User: The target is a DUF7355 domain-containing protein from Kanagawavirus.

Target sequence: MFPKIQEVVDVVFRQVLSNHIRQKLDSSVEAKIHAEVTGVLNIMYGDFVERVEIKHTSFTSYIEVHFNAEDPYIVWVEFDLTTATSSKGFI

Starting nanobody, numbered sequentially along the chain: EVQLQESGGGLVQAGGSLRLSCAASGSLSSVLAVGWYRQAPGKQREVVAVITSSGSTIYVDSVKGRFTISRDNAKNTVYLQMNSLKPEDTAVYYCNVQLGLDPDDNEWGKGTLVTVSS

Computed backbone of the complex, before any changes:
Amino acid sequence: MFPKIQEVVDVVFRQVLSNHIRQKLDSSVEAKIHAEVTGVLNIMYGDFVERVEIKHTSFTSYIEVHFNAEDPYIVWVEFDLTTATSSKGFI
Amino acid sequence: EVQLQESGGGLVQAGGSLRLSCAASGSLSSVLAVGWYRQAPGKQREVVAVITSSGSTIYVDSVKGRFTISRDNAKNTVYLQMNSLKPEDTAVYYCNVQLGLDPDDNEWGKGTLVTVSS
Repeated sequence: MFPKIQEVVDVVFRQVLSNHIRQKLDSSVEAKIHAEVTGVLNIMYGDFVERVEIKHTSFTSYIEVHFNAEDPYIVWVEFDLTTATSSKGFI
Repeated sequence: EVQLQESGGGLVQAGGSLRLSCAASGSLSSVLAVGWYRQAPGKQREVVAVITSSGSTIYVDSVKGRFTISRDNAKNTVYLQMNSLKPEDTAVYYCNVQLGLDPDDNEWGKGTLVTVSS
């Protein structure tokens, strides 16, 4: 099934990030989040998932999901574990 | 390499219940996620339910409220409790484990047949 942007965002936020609220985002927590997102998306979207990356700025963090579709695209989910907030984008 | 064996399939009347088991030959504590899939005759295999390493669950709309995925790490087993079964739930049910970040790093069980009669 072709990934829908809002469905991807809901999976990442509701099924993974929500379990890490109030955790300090260190390398161990980051590795767990990365593994959980990757595992779920590989099951849900299989061949469409190219890669998952976590990136940081000075103030915030992002999960980028790169899809290998006919028109490749990226869904990103900005998150902050201390406030239980997220925002999303699409390229 | 992890080997998977599904069990618990069979013939059941509509409205009935079945509990499927997916027993792993090794520890499931380090797998990224476990999925139950089903394949009806002449159809593509489809995901039914997913359980994450942290215990979060995802269901497709057609089974929400009727199916429950769970895991018992001490037994290295994942379950699919299927209630209020319908004829359209008839399929071979498979479990799949995601072992690593590479999507090809996964293992399938052999499948168990569920037949729901009207």

Reply: Every structure and outcome here is computed, so the verdicts reflect predictions rather than measured affinities.

User: Does the S54R variant hold on to the target more tightly?

Reply: Seemingly not; its predicted grip loosens sharply. In the binder's CDR2, S54 only grazes the target's N19 and E36. Arginine could in principle pair with that glutamate, but the variant has no reliable pose, so the long side chain may simply not fit.

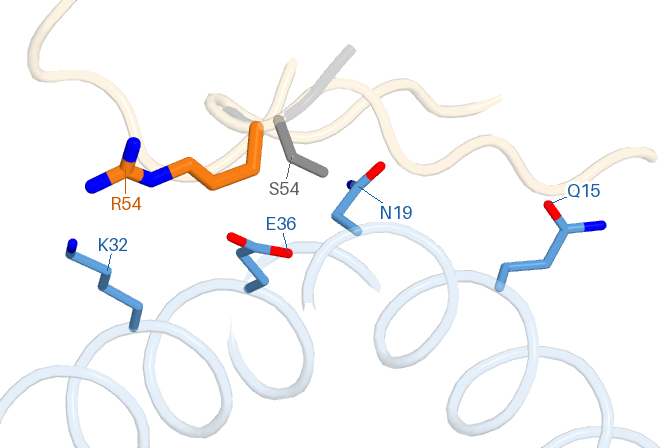
S54R near target Q15, N19, K32 and E36, with the old side chain gray, the new one orange and target residues blue. The close-ups each come from a single predicted structure, whose polar contacts are dashed; some don't hold up in repeat predictions, and the text doesn't count them.

User: Is S56I an upgrade?

Reply: Yes, a predicted upgrade. In CDR2, S56 hydrogen-bonds to the target's N19 and Q15 backbone, whereas I56 packs against V12 and Q15. Binder I58 leaves Q15, but V50 gains target V40 and M44, and T52 gains a hydrogen bond to E36. This partly hydrophobic helical surface seems to prefer a nonpolar partner. The variant becomes the parent sequence.

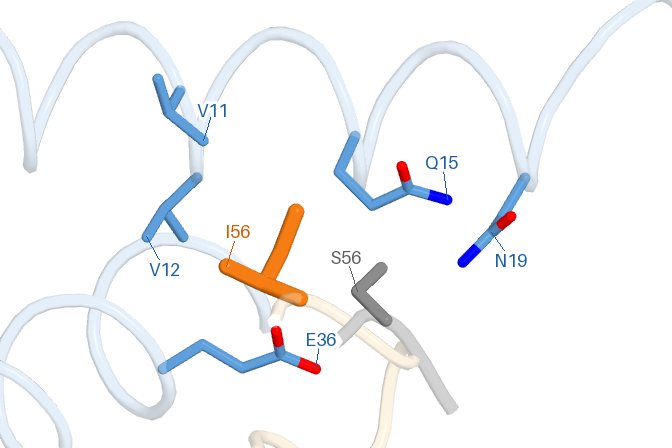
S56I beside target V11, V12, Q15, N19 and E36.

User: Is combining V50Q, S53Y and N96D harmful or helpful to the complex?

Reply: Very harmful, by prediction. In the parent, CDR2's V50 rests on target V40, I43 and M44, S53 hydrogen-bonds to target K32 and E36, and CDR3's N96 skims I43. No dependable pose remains. A polar glutamine on that hydrophobic patch is a plausible problem, but the three effects cannot be separated.

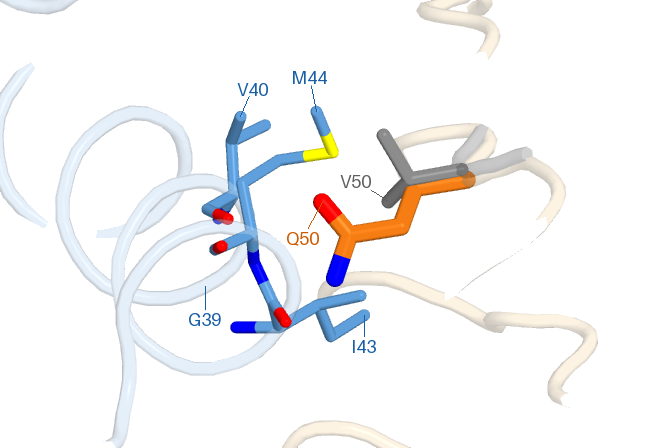
V50Q laid onto the parent's pose, with target G39, V40, I43 and M44.

User: Classify N96Y as affinity-enhancing, affinity-reducing or neutral.

Reply: Strongly affinity-reducing in the model. Tyrosine packs on target I43, which asparagine only brushes. However, binder L32 loses T38, T52 stops packing on E36, and S53 loses its hydrogen bond to E36. The rigid ring may push the other loops out of place.

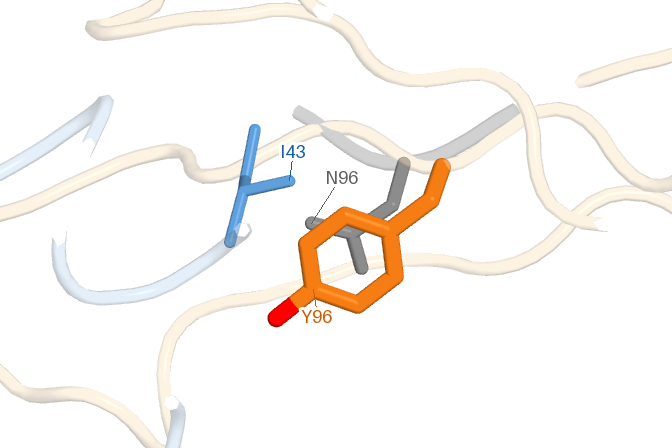
N96Y next to target I43.

User: If G35P, S53T and S54T were made together, would binding suffer?

Reply: Yes, predicted binding would suffer badly. CDR1's G35 lies at the edge of target I43, while the two serines supply hydrogen bonds to target N19, K32 and E36. The variant finds no convincing pose. Proline could distort the backbone, or the threonine methyls could crowd those bonds.

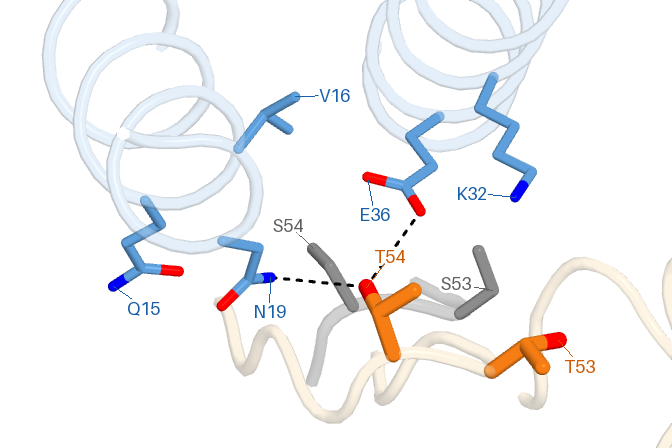
S54T and S53T near target Q15, V16, N19, K32 and E36.

User: Does T52H give a tighter hold?

Reply: Seemingly not; the modelled grip is far looser. The binder's T52 both packs on and hydrogen-bonds to target E36, and with histidine no trustworthy pose emerges. The ring is probably too large for a spot that suits a compact hydroxyl side chain.

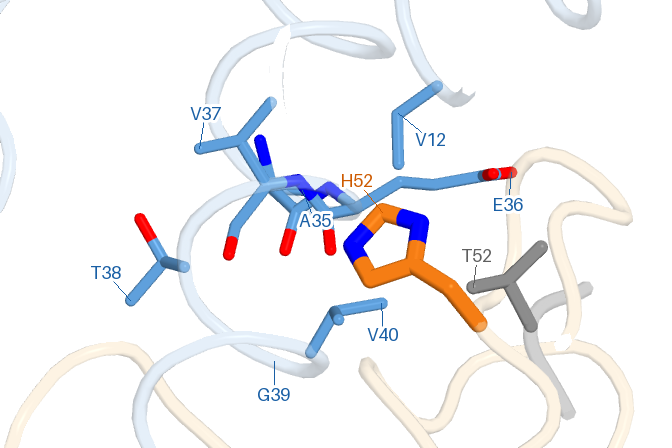
T52H laid onto the parent's pose, with target V12 and the stretch from A35 to V40.

User: Is N96K an upgrade?

Reply: No, more of a predicted sidegrade. Lysine turns a glancing contact with target I43 into packing, while binder L32 loses A35 and Q98 loses its hydrogen bond to N42. A flexible chain may fit more easily than tyrosine's ring, but with no net gain the parent stays.

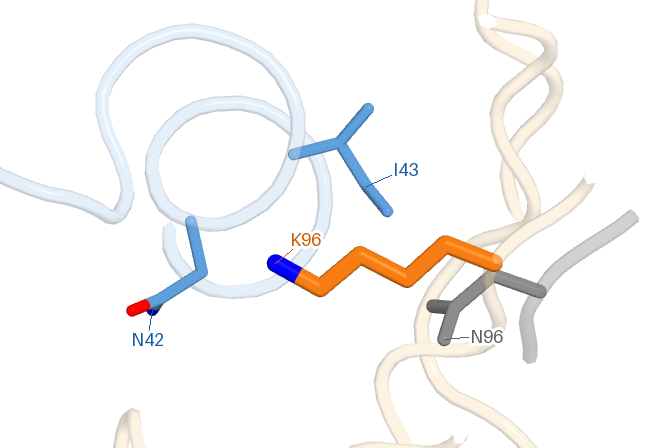
N96K beside target N42 and I43.

User: Is S54K harmful or helpful?

Reply: It is predicted to be very harmful. In this parent, S54 hydrogen-bonds to target E36 through its side chain, and to N19 and E36 through its backbone. Lysine, like arginine, leaves no reliable pose. Crowding, or repulsion from the target's nearby K32, could explain both results.

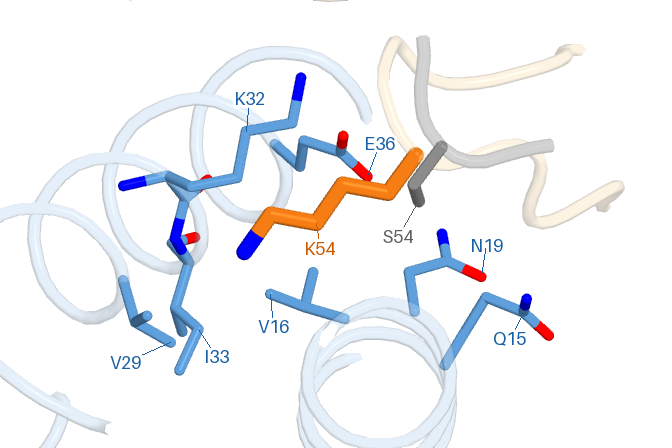
S54K laid onto the parent's pose, with target residues including N19, K32 and E36.

User: How would you classify S30N, Y59S and D104R together?

Reply: Affinity-enhancing, as computed. These positions, in CDR1, CDR2 and CDR3 respectively, make no lasting target contact before or after. Binder I56 trades target V12 for V16, and L32 loses A35. The contacts do not explain the gain, and no single substitution can take credit. All three enter the parent sequence.

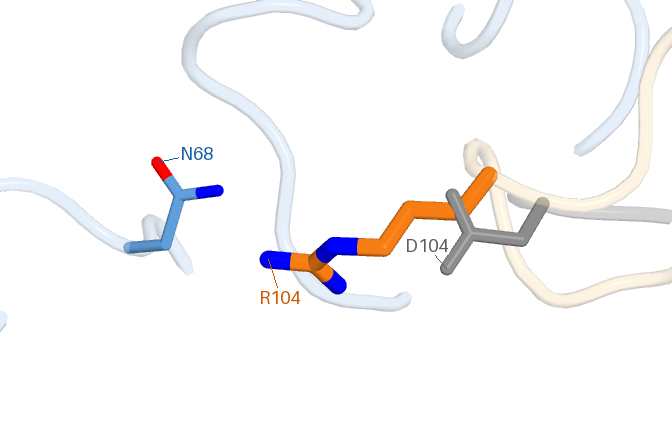
D104R with target N68.

User: Would binding suffer with V34I, Q98M and D102T?

Reply: Yes, it is expected to suffer greatly. CDR3's Q98 packs on target N42 and I43 and hydrogen-bonds to N42, while binder V34 and D102 only skim I43 and N42 respectively. The variant cannot be placed with confidence. Methionine lacks glutamine's amide, though either accompanying change could also be responsible.

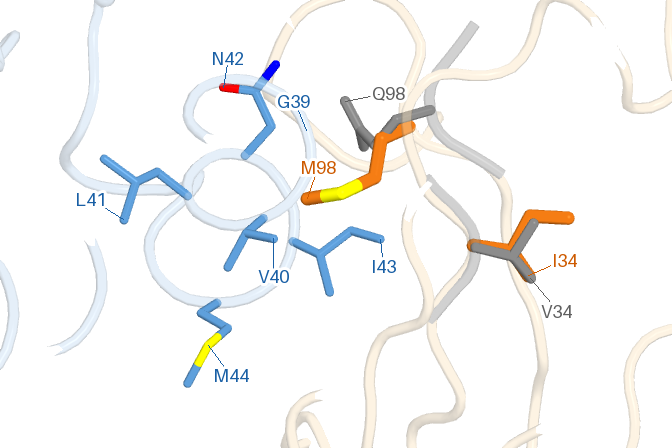
Q98M and V34I laid onto the parent's pose, with target G39 through M44.

User: Does the G35A variant grip more tightly?

Reply: Seemingly not; its predicted hold weakens greatly. The added methyl packs on target I43, which glycine hardly reaches, but binder L32 loses T38, A33 loses G39 and V50 loses V40. Even one carbon here appears to prop the binder away from the helix.

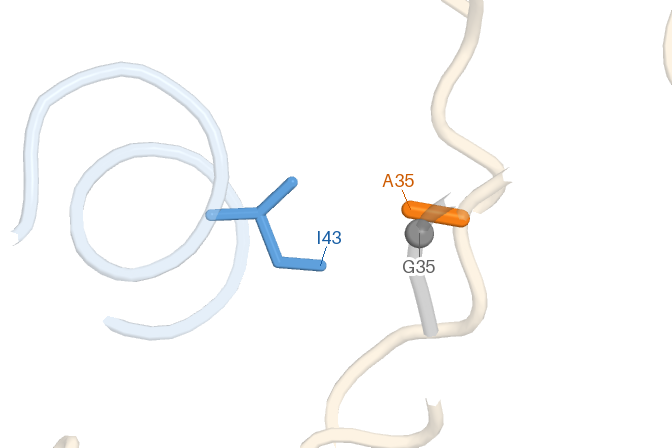
G35A beside target I43.

User: Is A33P an upgrade?

Reply: No, a predicted downgrade. Proline keeps alanine's packing on target G39, but neighboring binder L32 loses T38 and G39, and T52 no longer packs on E36. The ring probably alters how CDR1 lies against the helix.

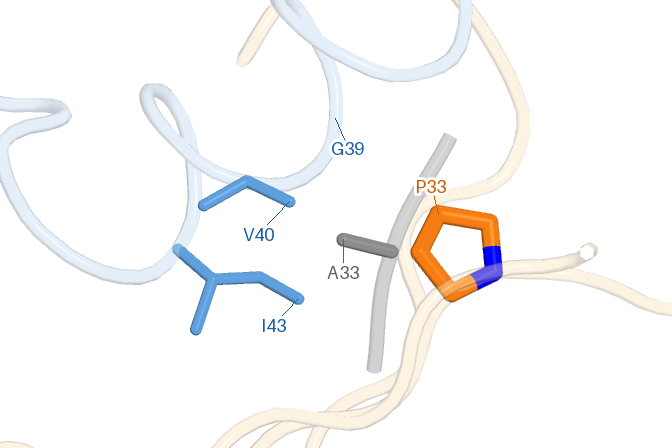
A33P near target G39, V40 and I43.

User: Is V34L harmful or helpful?

Reply: Neither; it is modelled as roughly neutral. Both valine and leucine make only marginal contact with target I43, which may be why this conservative swap is tolerated. Binder L32 regains A35 without a clear benefit, so the parent keeps V34.

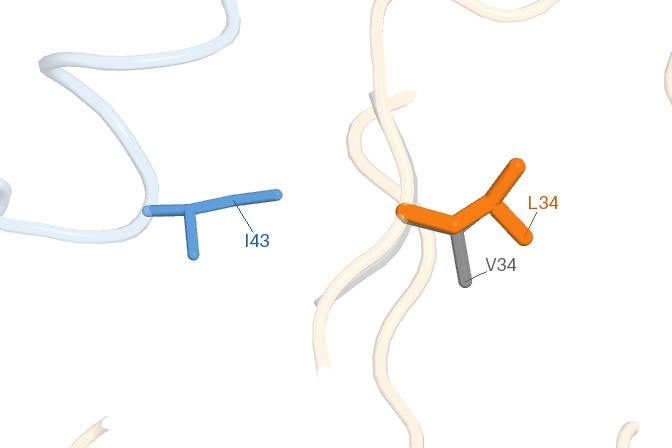
V34L near target I43.

User: How would you classify A33T?

Reply: Affinity-reducing, according to the prediction. Threonine keeps target G39 and adds I43. Binder L32 and L101 gain A35, and I56 shifts from V16 to V12, but L32 loses T38, as it does with proline. Anything larger than alanine may sit poorly against G39, despite the extra contacts.

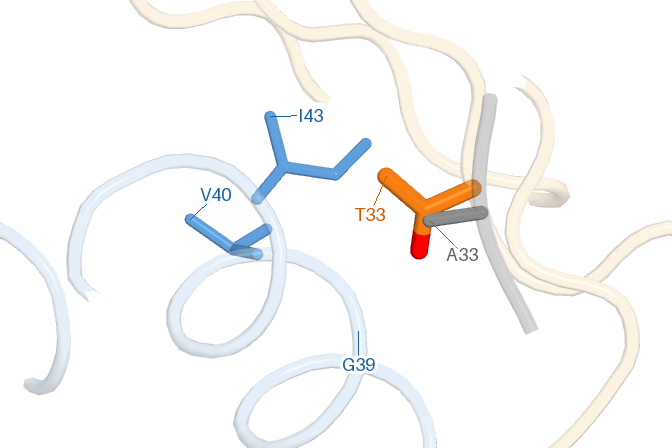
A33T near target G39, V40 and I43.

User: If G100N were made, would binding suffer?

Reply: No, predicted binding would actually improve. This CDR3 position only grazes target N42 with either residue. Binder L32 regains A35, while Q98 loses its hydrogen bond to N42. These shifts hardly explain the gain, though replacing glycine might steady the loop. G100N joins the parent sequence.

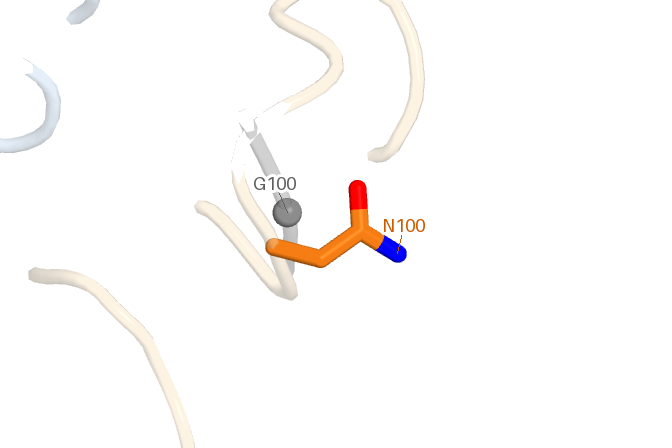
G100N, with no target residue close enough to draw.

User: Does a variant with A33V, V34A and D102Q hold on more tightly?

Reply: Seemingly not; the computed grip is much weaker. Binder A33 rests on target G39, while V34 and D102 lie at the fringes of I43 and N42. No credible pose results. Valine at 33 fits the suspicion about size, but it is not tested alone.

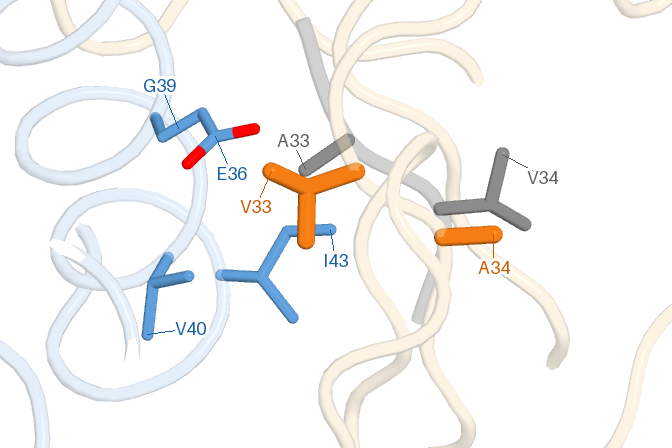
A33V and V34A near target E36, G39, V40 and I43.

User: Are A33P, T52D and I58F together an upgrade?

Reply: No, a large predicted downgrade. The parent's A33 packs on target G39, T52 bonds to E36, and I58 packs on M44. The variant has no dependable pose. A33P is already unfavorable alone in an earlier parent; aspartate may also repel E36, and phenylalanine may crowd M44.

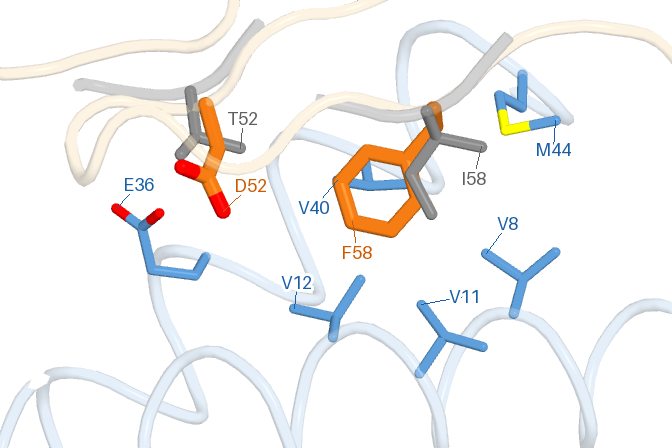
I58F and T52D laid onto the parent's pose, with target residues including V12, E36, V40 and M44.

User: Is D102G harmful or helpful?

Reply: Very harmful in the model. Either residue only brushes target N42. Binder S54 gains a backbone hydrogen bond to E36 and Q98 regains its bond to N42, while framework V47 loses M44. That hardly accounts for so large a drop; glycine may make CDR3 too flexible.

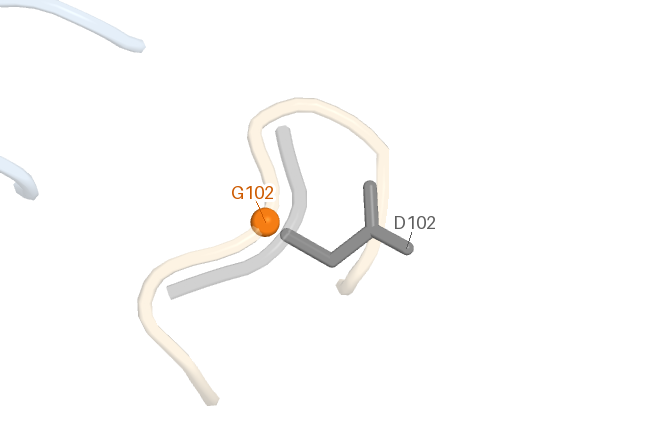
D102G, with no target residue close enough to draw.

User: How would you classify L32I, G35L and S54D together?

Reply: Strongly affinity-reducing, by prediction. The parent's L32 covers target A35, T38 and G39, G35 skims I43, and S54 hydrogen-bonds to E36. No reliable pose survives. Leucine at 35 exceeds the already unfavorable alanine, and aspartate brings a like charge to E36, but the blame cannot be assigned.

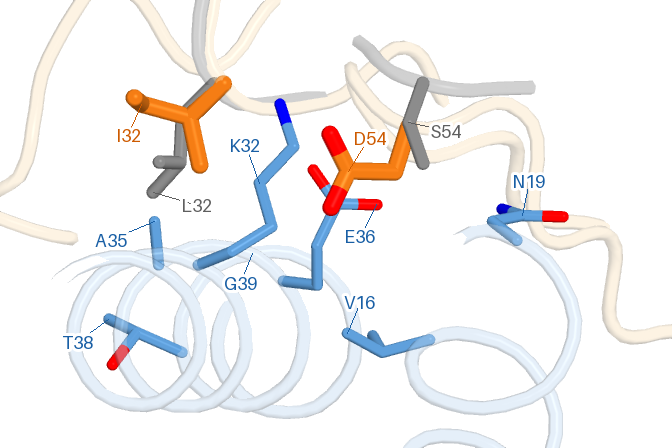
L32I and S54D laid onto the parent's pose, with target residues including N19, A35, E36, T38 and G39.

User: Which design comes out best, and what does this target want from a binder?

Reply: The best carries S30N, S56I, Y59S, G100N and D104R. It is predicted to bind far better than the starting nanobody, with moderate confidence in its interface.

Final sequence: EVQLQESGGGLVQAGGSLRLSCAASGSLSNVLAVGWYRQAPGKQREVVAVITSSGITISVDSVKGRFTISRDNAKNTVYLQMNSLKPEDTAVYYCNVQLNLDPRDNEWGKGTLVTVSS

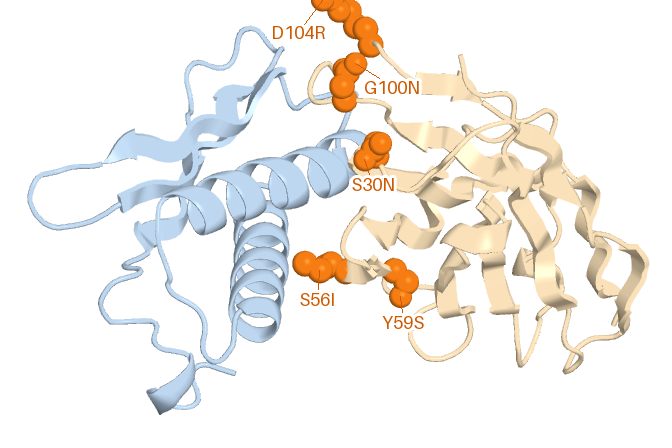
The final complex, with the target pale blue, the binder pale orange and side chains that differ from the start as orange spheres.

The predictions favor a close fit along the target helix spanning H34 to M44. Nonpolar binder residues cover much of it: L32 on A35, T38 and G39, a small A33 on G39, and V47, V50 and I58 across the V40, I43 and M44 patch. Isoleucine is preferred to serine at 56, against target Q15, V16 and E36.

Small hydroxyl side chains at binder 52, 53 and 54 hydrogen-bond to target E36. Binder Y37 packs on I43 and bonds to its backbone, and D61 forms a salt bridge with target K4. From CDR3, Q98 and P103 pack on N42, while L101 covers H34 and T38 and bonds to N42 through its backbone. Several of these residues are never varied, so their preferences are inferred from the structure.

The predictions also favor keeping binder G35, N100 and D102, although they hardly touch the target. They disfavor enlarging A33 or G35, histidine at 52, long basic side chains at 54 and tyrosine at 96. An added contact with target I43 brings no predicted benefit when it costs contacts elsewhere along the helix.